# Designing a binder for a greasy patch ringed by charge

A protein surface that is both oily and charged asks two things of a binder at once. The oily part wants large nonpolar side chains that shut out water, while the charges around it want partners of opposite sign, and a residue that suits one may spoil the other. The target here is an ABC transporter domain-containing protein from unclassified Nesterenkonia, and the binder is a 65-residue minibinder. Structures and outcomes alike are computed, not measured: each effect described is a model's scoring of a predicted interface, and whether any design really binds is unknown.

The target sequence, which may be one domain of the protein: MDVLCRRAAVSAGGVTMLAPLDADLPAGLLSAVSGPNGSGKSTLLSVIAGRRPLSSGLCLVDGRPPDETSGRFREAVASFIDTPPLARDLTVREQLAVVGASWWADRDPWAGADDQLIALDAAHLSGRFIHELSAGELQLVMLALTCHRPSSLLLLDEPERHLDEERITQLGALLKHRAQAGTTVVVATHDHRLLEQADRRICLAAADRTP

The starting binder: MRVEELLEFLKKLIDRIEDPDSIMAIIEMLKTGWSDEEFEEIKKFLLKKYKEAKKKKKKKKKKKK

Predicted complex (target, then binder):
């Protein structure tokens, strides 16, 4: 599932949120979106996820405009842009089971939950509740929840936030492996360890705030 | 997973839930994977439990310590 942008732009109330962008994010590759804070990294991911409309230009996901009302689009596209829904009264493992129940009609809802946590070196968090987690631990859990569902396109906004250097390196390798297995992965990041693992880099220009 | 099996799974989890915001989070998680038709019965069940949890929370606030 590829992404194609042609002069894709977003403005709101006279403020440029994303300057006109031409970009190709090829299917089955890890692409990194970089740029200074306020350059539109999160805005671009939100456009691709179908959460924010373009002001002008074109954005196509697998040859079609993003459409969050489409069941096929929702099934294909997973995103970590804002905090996902989190149930305070459920353990981490139970949160993953709800995700499993949401996406696999023919499977045990518990299936793969432990493996997903093991993949992020987070198995020790399995029995914890959300309020018992540090910021870094919560970040791993939110990544696990996002990655636990099926997708052909995975959009991650600063997934390295709150993680130490060793975990960022592990995350980069995991995302690269996911892309090699056929998922299109797009990461908005400024971290050079994630940038170095990307197959493609898209650098966003700073938004012009001076009239 | 069939709607009946999903409802049984959710009933086991919901029995321990006191915070109505946790029930709303579960509703939001489920909407992403299910069609509107399949989800309607599940949504009715969860919204009923949400309203029940919200009423219990309101009654606890009215009690004097």
């Amino acid at each position: 599932m590829d992404v194609l942008c042609r002069r894709a732009a977003v403005s709101a109330g006279g403020v440029t949120m994303l300057a006109p962008l031409d970009a190709d994010l090829p299917a089955g590759l890890l692409s990194a979106v970089s740029g200074p804070n306020g350059s539109g990294k999160s805005t671009l991911l939100s456009v691709i996820a179908g959460r924010r409309p373009l002001s002008s230009g074109l954005c196509l996901v697998d040859g079609r405009p993003p459409d969050e009302t489409s069941g096929r689009f929702r099934e294909a596209v997973a995103s970590f842009i804002d905090t996902p829904p989190l149930a305070r009264d459920l353990t981490v493992r139970e949160q993953l089971a709800v995700v499993g129940a949401s996406w696999w009609a023919d499977r045990d809802p518990w299936a793969g939950a432990d493996d997903q946590l093991i993949a992020l070196d987070a198995a020790h968090l399995s029995g914890r509740f959300i309020h018992e987690l540090s910021a870094g631990e919560l970040q791993l859990v939110m990544l696990a929840l996002t990655c636990h569902r099926p997708s052909s396109l995975l959009l991650l906004d600063e997934p390295e936030r709150h993680l130490d250097e060793e975990r960022i390196t592990q995350l980069g390798a995991l995302l690269k492996h996911r892309a090699q297995a056929g998922t299109t992965v797009v990461v908005a990041t400024h971290d050079h360890r994630l940038l170095e693992q990307a197959d493609r880099r898209i650098c966003l220009a700073a938004a012009d705030r001076t009239p | 997973m069939r709607v009946e099996e999903l409802l049984e799974f959710l009933k086991k989890l919901i029995d321990r839930i006191e915070d109505p915001d946790s029930i709303m989070a579960i509703i939001e998680m489920l909407k992403t994977g299910w069609s509107d038709e399949e989800f309607e019965e599940i949504k009715k069940f969860l919204l009923k439990k949400y309203k029940e949890a919200k009423k219990k929370k309101k009654k606890k606030k009215k009690k004097k310590k």

On the target, Ala97, Val98, Ala101, Pro109 and Trp110 form the greasy patch. Glu94 and Asp89 bring negative charge to its surroundings, and Arg74 and Arg149 bring positive charge. The binder meets this site mostly with its first two helices and the loop between them.

## 1. S22K, beside the Arg88–Asp89 loop

The binder's Ser22, on helix 2, lies against the target's Ala87 and Asp89, and its side chain hydrogen-bonds to the backbone of Arg88 and Asp89. Assume S22K were introduced. Is binding to the target predicted to drop?

Yes, it's predicted to drop sharply, so Ser22 stays. The model no longer places the binder with confidence, which leaves no new contacts to read. Lysine is much longer than serine and brings a positive charge close to Arg88, a likely poor fit for this spot.

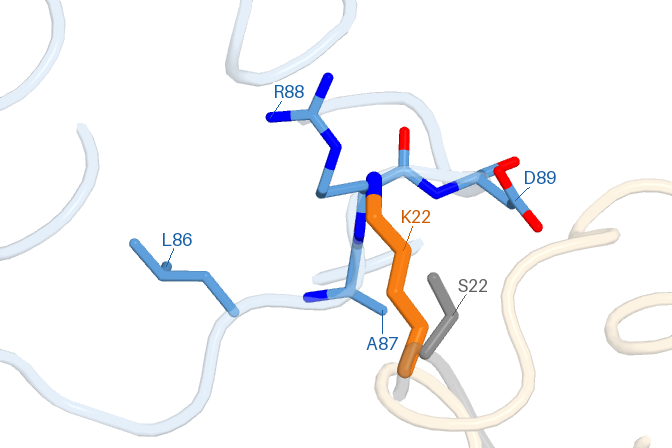
S22K laid onto the earlier design's pose, near the target's Leu86, Ala87, Arg88 and Asp89, with the old side chain in gray, the new one in orange and the target's residues in blue. Each close-up shows one of several predicted models, with close polar atoms joined by dashes; some don't hold up in repeat predictions, and the text doesn't count them.

## 2. T32D, near Arg74

Thr32, late in the binder's helix 2, rests on the target's Trp103. Should T32D be avoided?

No, the change is predicted to boost binding, and it's carried forward in the best design so far. Asp32 keeps the contact with Trp103 and adds a salt bridge with the target's Arg74. Opposite charges attract, which probably accounts for much of the gain. The backbone of the binder's Leu30 also picks up a hydrogen bond to Ser102.

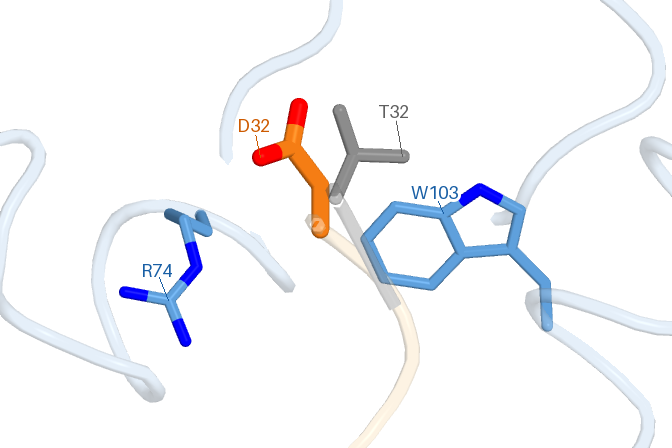
T32D beside the target's Arg74 and Trp103.

## 3. G33A, at the end of helix 2

Gly33 has no side chain and only grazes the target's Ser102 and Trp103. Predict the outcome of G33A on complex formation with the target.

The change is predicted to leave complex formation about where it was, so glycine stays for now. Ala33 does rest against Ser102 and Trp103, but Leu30 loses its backbone hydrogen bond to Ser102. The small gain in contact may simply be offset by that loss.

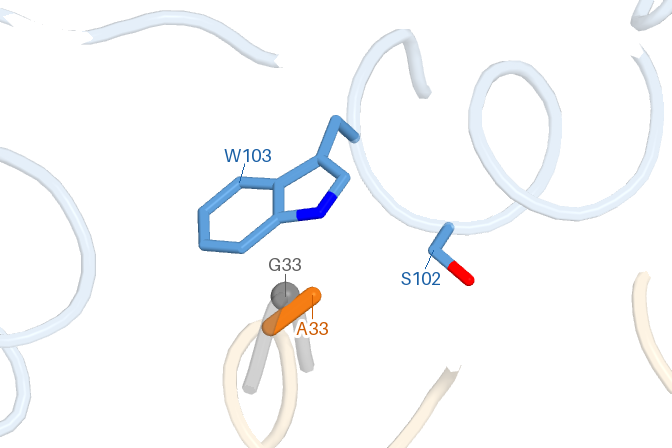
G33A beside the target's Ser102 and Trp103.

## 4. F9E, over the greasy patch

Phe9, on the binder's helix 1, covers the target's Ala97, Val98, Ala101, Pro109 and Trp110. Assume F9E were introduced. Is binding predicted to drop?

Yes, it's predicted to drop, and Phe9 is kept. Glu9 gains a hydrogen bond to Trp110 but gives up the packing across the patch. A charged side chain is costly to bury among nonpolar ones, so one hydrogen bond is probably poor compensation.

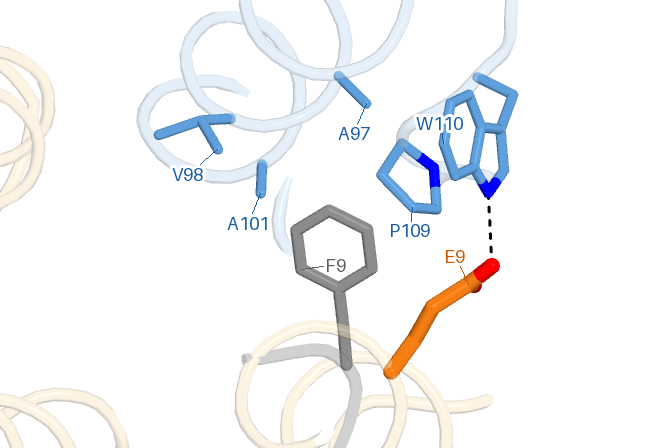
F9E over the target's Ala97, Val98, Ala101, Pro109 and Trp110.

## 5. F9N with G33D

This candidate makes two changes: Phe9, on the greasy patch, becomes asparagine, and Gly33, which barely meets Ser102 and Trp103, becomes aspartate. Should F9N and G33D be avoided together?

Yes, binding is predicted to fall a long way, and neither change is kept. Asn9 touches only Pro109, while Asp33 sits near the target's Glu75, a negative charge facing a negative charge. Both look unfavorable, but the pair was tried together, so the blame can't be divided.

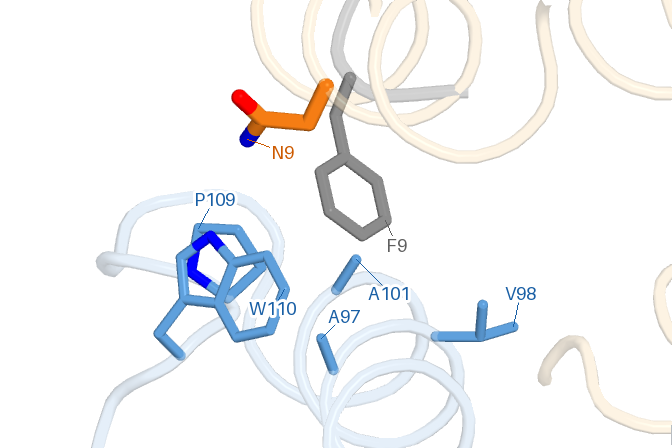
F9N over the target's Ala97, Val98, Ala101, Pro109 and Trp110.

## 6. R16Y with G33T

Arg16, on the binder's helix 1, forms a salt bridge with the target's Glu94 and hydrogen-bonds to the backbone of Asp89. Here it becomes tyrosine, while the barely engaged Gly33 becomes threonine. Predict the outcome of R16Y and G33T on complex formation.

Complex formation is predicted to be disfavored, and the best design so far is unchanged. Tyr16 finds no lasting contact on the target, although Thr33 does settle on Ser102 and Trp103. Tyrosine has no positive charge to offer Glu94, a plausible reason for the drop, though the two changes weren't separated.

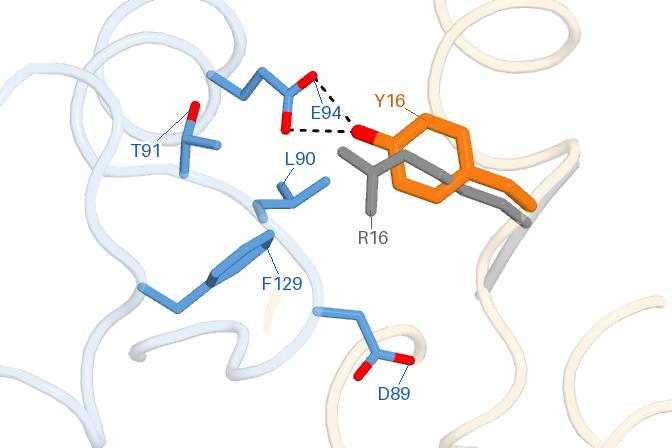
R16Y near the target's Asp89, Leu90, Thr91, Glu94 and Phe129.

## 7. S22N, beside the Arg88–Asp89 loop

Back to Ser22, which touches Ala87 and Asp89 and hydrogen-bonds to the backbone of Arg88 and Asp89. Assume S22N were introduced. Is binding predicted to drop?

No, it's predicted to stay about level, and serine is retained. Asn22 keeps all of those contacts and adds a hydrogen bond to the Asp89 side chain. Nearby, though, Glu18 loses its backbone hydrogen bond to Asp89, and Ile17 and Ala25 each lose a contact. Asparagine is polar, uncharged and fairly small, which may be why it is tolerated.

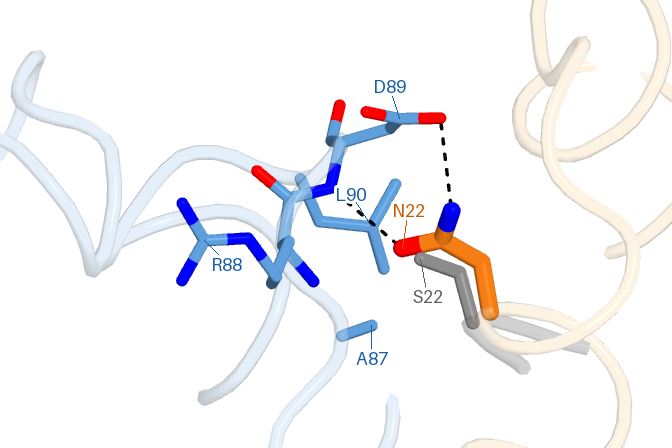
S22N near the target's Ala87, Arg88, Asp89 and Leu90.

## 8. F9V, over the greasy patch

Phe9 spans Ala97, Val98, Ala101, Pro109 and Trp110. Valine is also nonpolar, but smaller. Should F9V be avoided?

Yes, binding is predicted to drop, so phenylalanine remains. Val9 only skims the patch and no longer meets Ala97. Being nonpolar is apparently not enough here; the side chain probably also has to be large enough to fill the space.

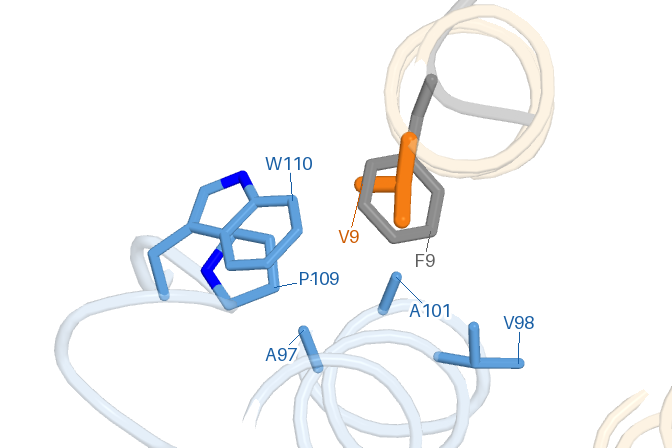
F9V over the target's Ala97, Val98, Ala101, Pro109 and Trp110.

## 9. F9I with L13E

Phe9 becomes isoleucine, and Leu13, one helical turn along and resting on the target's Leu90 and Glu94, becomes glutamate. Predict the outcome of F9I and L13E on complex formation.

Complex formation is predicted to be strongly disfavored, and both changes are dropped. Ile9 just grazes Pro109, and Glu13 comes close to Glu94, where like charges should repel. Each change is a plausible culprit, and this candidate can't say which matters more.

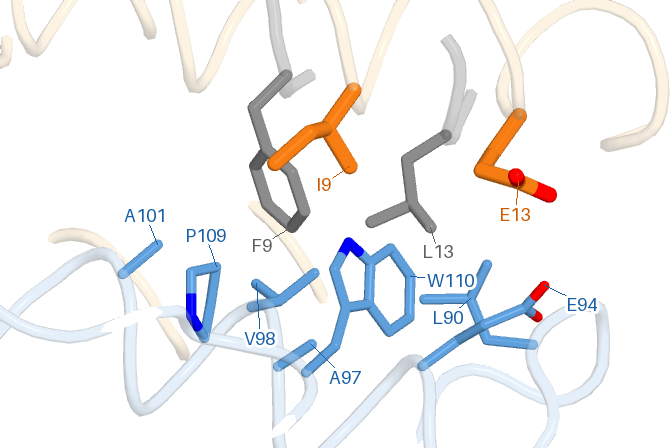
F9I and L13E near the target's Leu90, Glu94, Ala97, Val98, Ala101, Pro109 and Trp110.

## 10. L13E with I26Q

Leu13, which touches Leu90 and Glu94, again becomes glutamate, this time alongside Ile26, a helix 2 residue resting on Leu90, which becomes glutamine. Assume L13E and I26Q were introduced. Is binding predicted to drop?

Yes, a large drop is predicted, and neither change is adopted. Glu13 touches Trp110 but again lies near Glu94, and Gln26 swaps its greasy contact for a hydrogen bond to Gln95. Repulsion at Glu94 may contribute, but the effect of I26Q remains unknown.

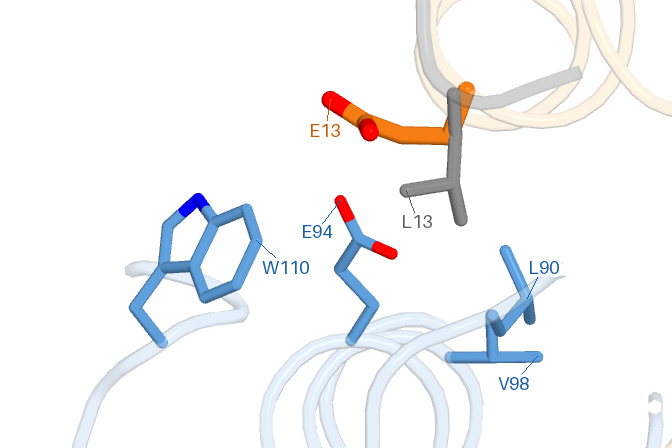
L13E near the target's Leu90, Glu94, Val98 and Trp110.

## 11. M24L, away from the target

Met24 is on the binder's helix 2 but makes no lasting contact with the target. Should M24L be avoided?

No, it's predicted to boost binding, and it joins T32D in the best design so far. Leu24 doesn't touch the target either. Elsewhere, Asp32 now forms a salt bridge with the target's Arg149, and Trp34 hydrogen-bonds to Ser102, while Leu30 loses its packing there. How a change at position 24 would bring this about isn't clear from the contacts.

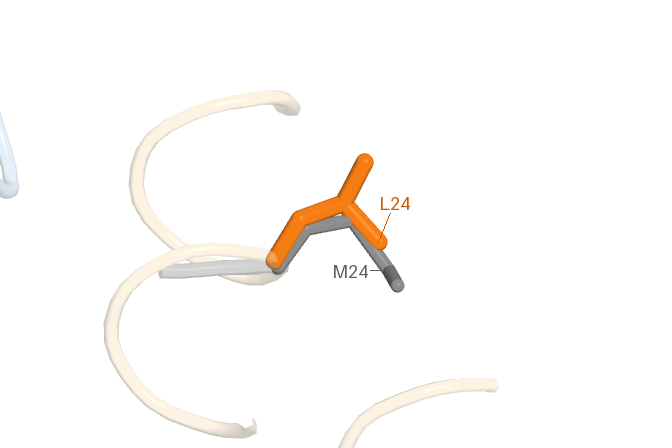
M24L, with no target residue close enough to be drawn.

## 12. G33M, at the end of helix 2

Gly33 still barely meets Ser102 and Trp103. Methionine would put a long, flexible, nonpolar side chain there. Predict the outcome of G33M on complex formation.

It's predicted to make little difference, so glycine stays. Met33 packs against Ser102, while Asp32 trades its salt bridge with Arg149 for one with Arg74. With one charge pairing replacing another, a roughly level result is unsurprising.

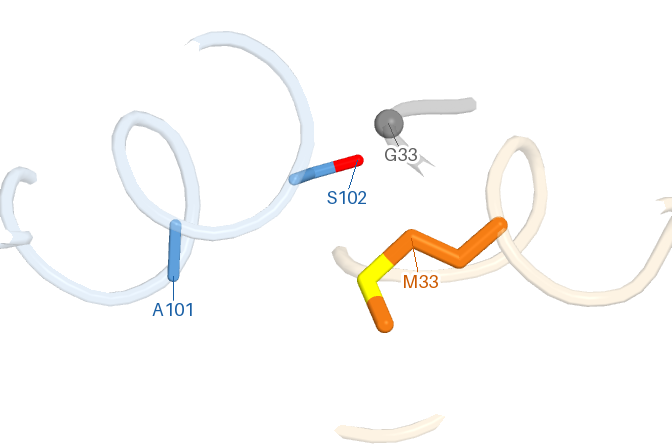
G33M near the target's Ala101 and Ser102, with the old binder laid onto the new pose.

## 13. L47K, on helix 3

Leu47 lies on the binder's third helix, out of reach of the target. Assume L47K were introduced. Is binding predicted to drop?

No, it's predicted to stay about level, and the change isn't carried forward. Lys47 has no lasting contact with the target either, which fits the small effect. Asp32 does add a salt bridge with Arg74, without a clear benefit.

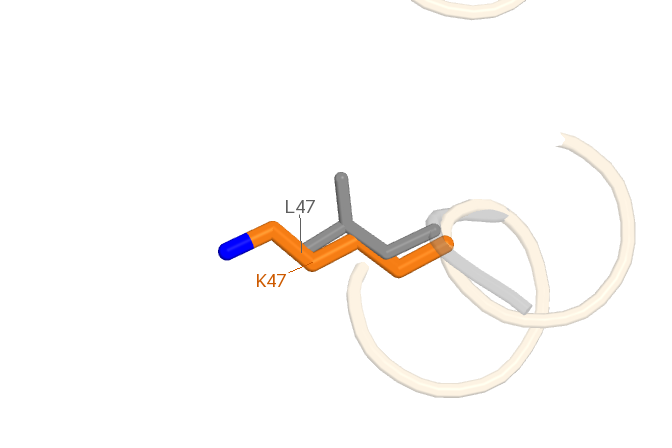
L47K, with no target residue close enough to be drawn.

## 14. R16E with K31E

Arg16, in a salt bridge with the target's Glu94, becomes glutamate, and so does Lys31, a helix 2 residue that only brushes Arg74. Should R16E and K31E be avoided together?

Yes, binding is predicted to drop, and both original residues stay. Neither glutamate makes a lasting contact, and Asp32 loses its salt bridge with Arg149. Reversing the charge at position 16 removes an attraction to Glu94, a likely part of the cost, though K31E isn't tested alone.

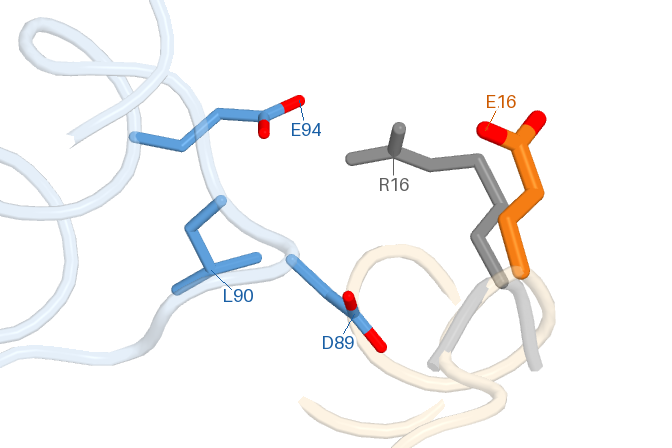
R16E near the target's Asp89, Leu90 and Glu94.

## 15. K31R with G33A

Lys31 brushes Arg74, and Gly33 barely meets Ser102 and Trp103. This candidate makes them arginine and alanine. Predict the outcome of K31R and G33A on complex formation.

Complex formation is predicted to be favored, and both changes are carried forward with T32D and M24L. Arg31 packs against Arg74 despite their matching charges, and Ala33 rests on Ser102 and Trp103. The extra contact may help, but the credit belongs to the pair: G33A alone was level in an earlier background, and K31R wasn't tried by itself.

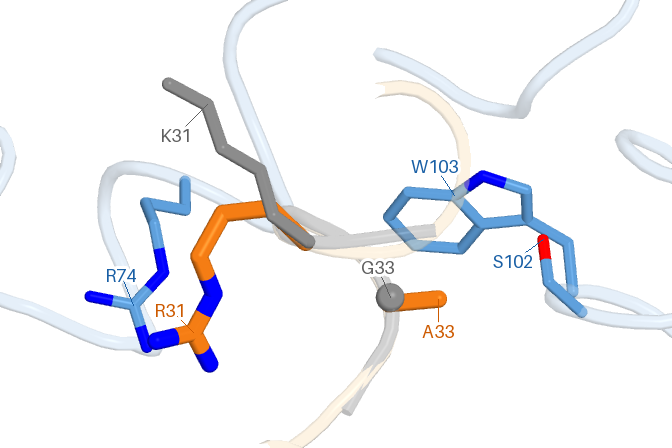
K31R and G33A near the target's Arg74, Ser102 and Trp103.

## 16. F9Y, over the greasy patch

Phe9 still covers Ala97, Val98, Ala101, Pro109 and Trp110. Tyrosine keeps the aromatic ring and adds a hydroxyl. Assume F9Y were introduced. Is binding predicted to drop?

Yes, it's predicted to drop, and Phe9 is kept. Tyr9 touches the same five residues, but Leu13, Ile17 and Arg31 each lose a contact. The added polar group probably sits poorly in such a nonpolar setting.

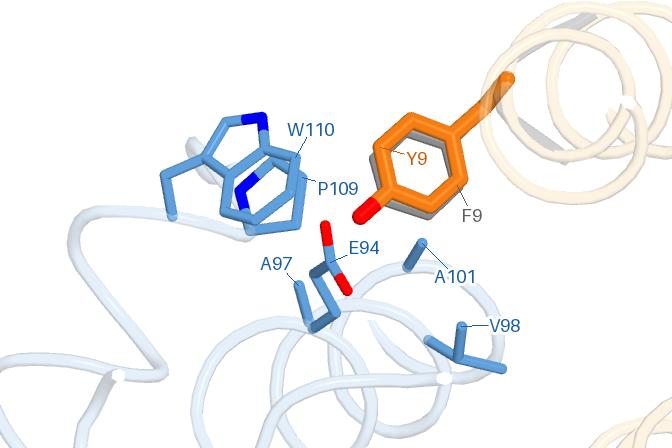
F9Y near the target's Glu94, Ala97, Val98, Ala101, Pro109 and Trp110.

## The design that comes out ahead

The overall best carries T32D, M24L, K31R and G33A, and is predicted to bind far better than the starting design.

The final binder: MRVEELLEFLKKLIDRIEDPDSILAIIEMLRDAWSDEEFEEIKKFLLKKYKEAKKKKKKKKKKKK

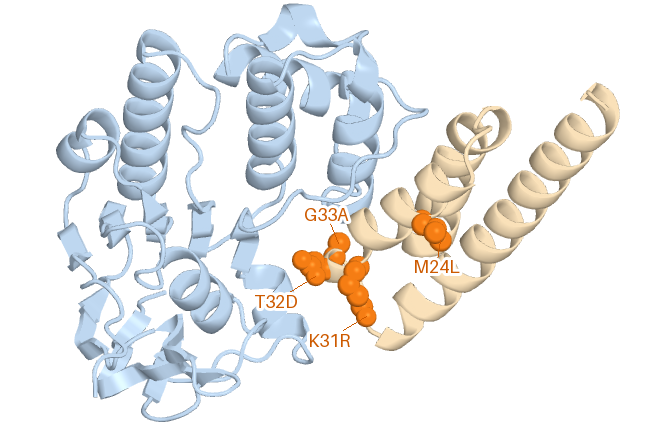
The whole final complex, with the target in pale blue, the binder in pale orange and the side chains that differ from the start as orange spheres.

## What this target wants from a binder

The predictions favor a large, fully nonpolar aromatic at position 9, over the patch from Ala97 to Trp110. Every replacement tried there fared worse, whether charged, polar, smaller or merely hydroxylated, although two of them came with a second change.

Around that center, charge should complement the target. An acid at position 32 suits Arg74 and Arg149. A positive residue at 16 suits Glu94, and a nonpolar one at 13 looks safer than glutamate, though both of those lessons rest on paired changes. Position 22 favors a small, uncharged polar residue that can hydrogen-bond to the Arg88–Asp89 loop; lysine is best avoided.

Position 33 accepts alanine or methionine without loss, but aspartate near Glu75 looks risky. Arginine at 31 is supported only together with alanine at 33. Finally, M24L is a reminder that a residue away from the interface can still matter, even when the contacts don't show why.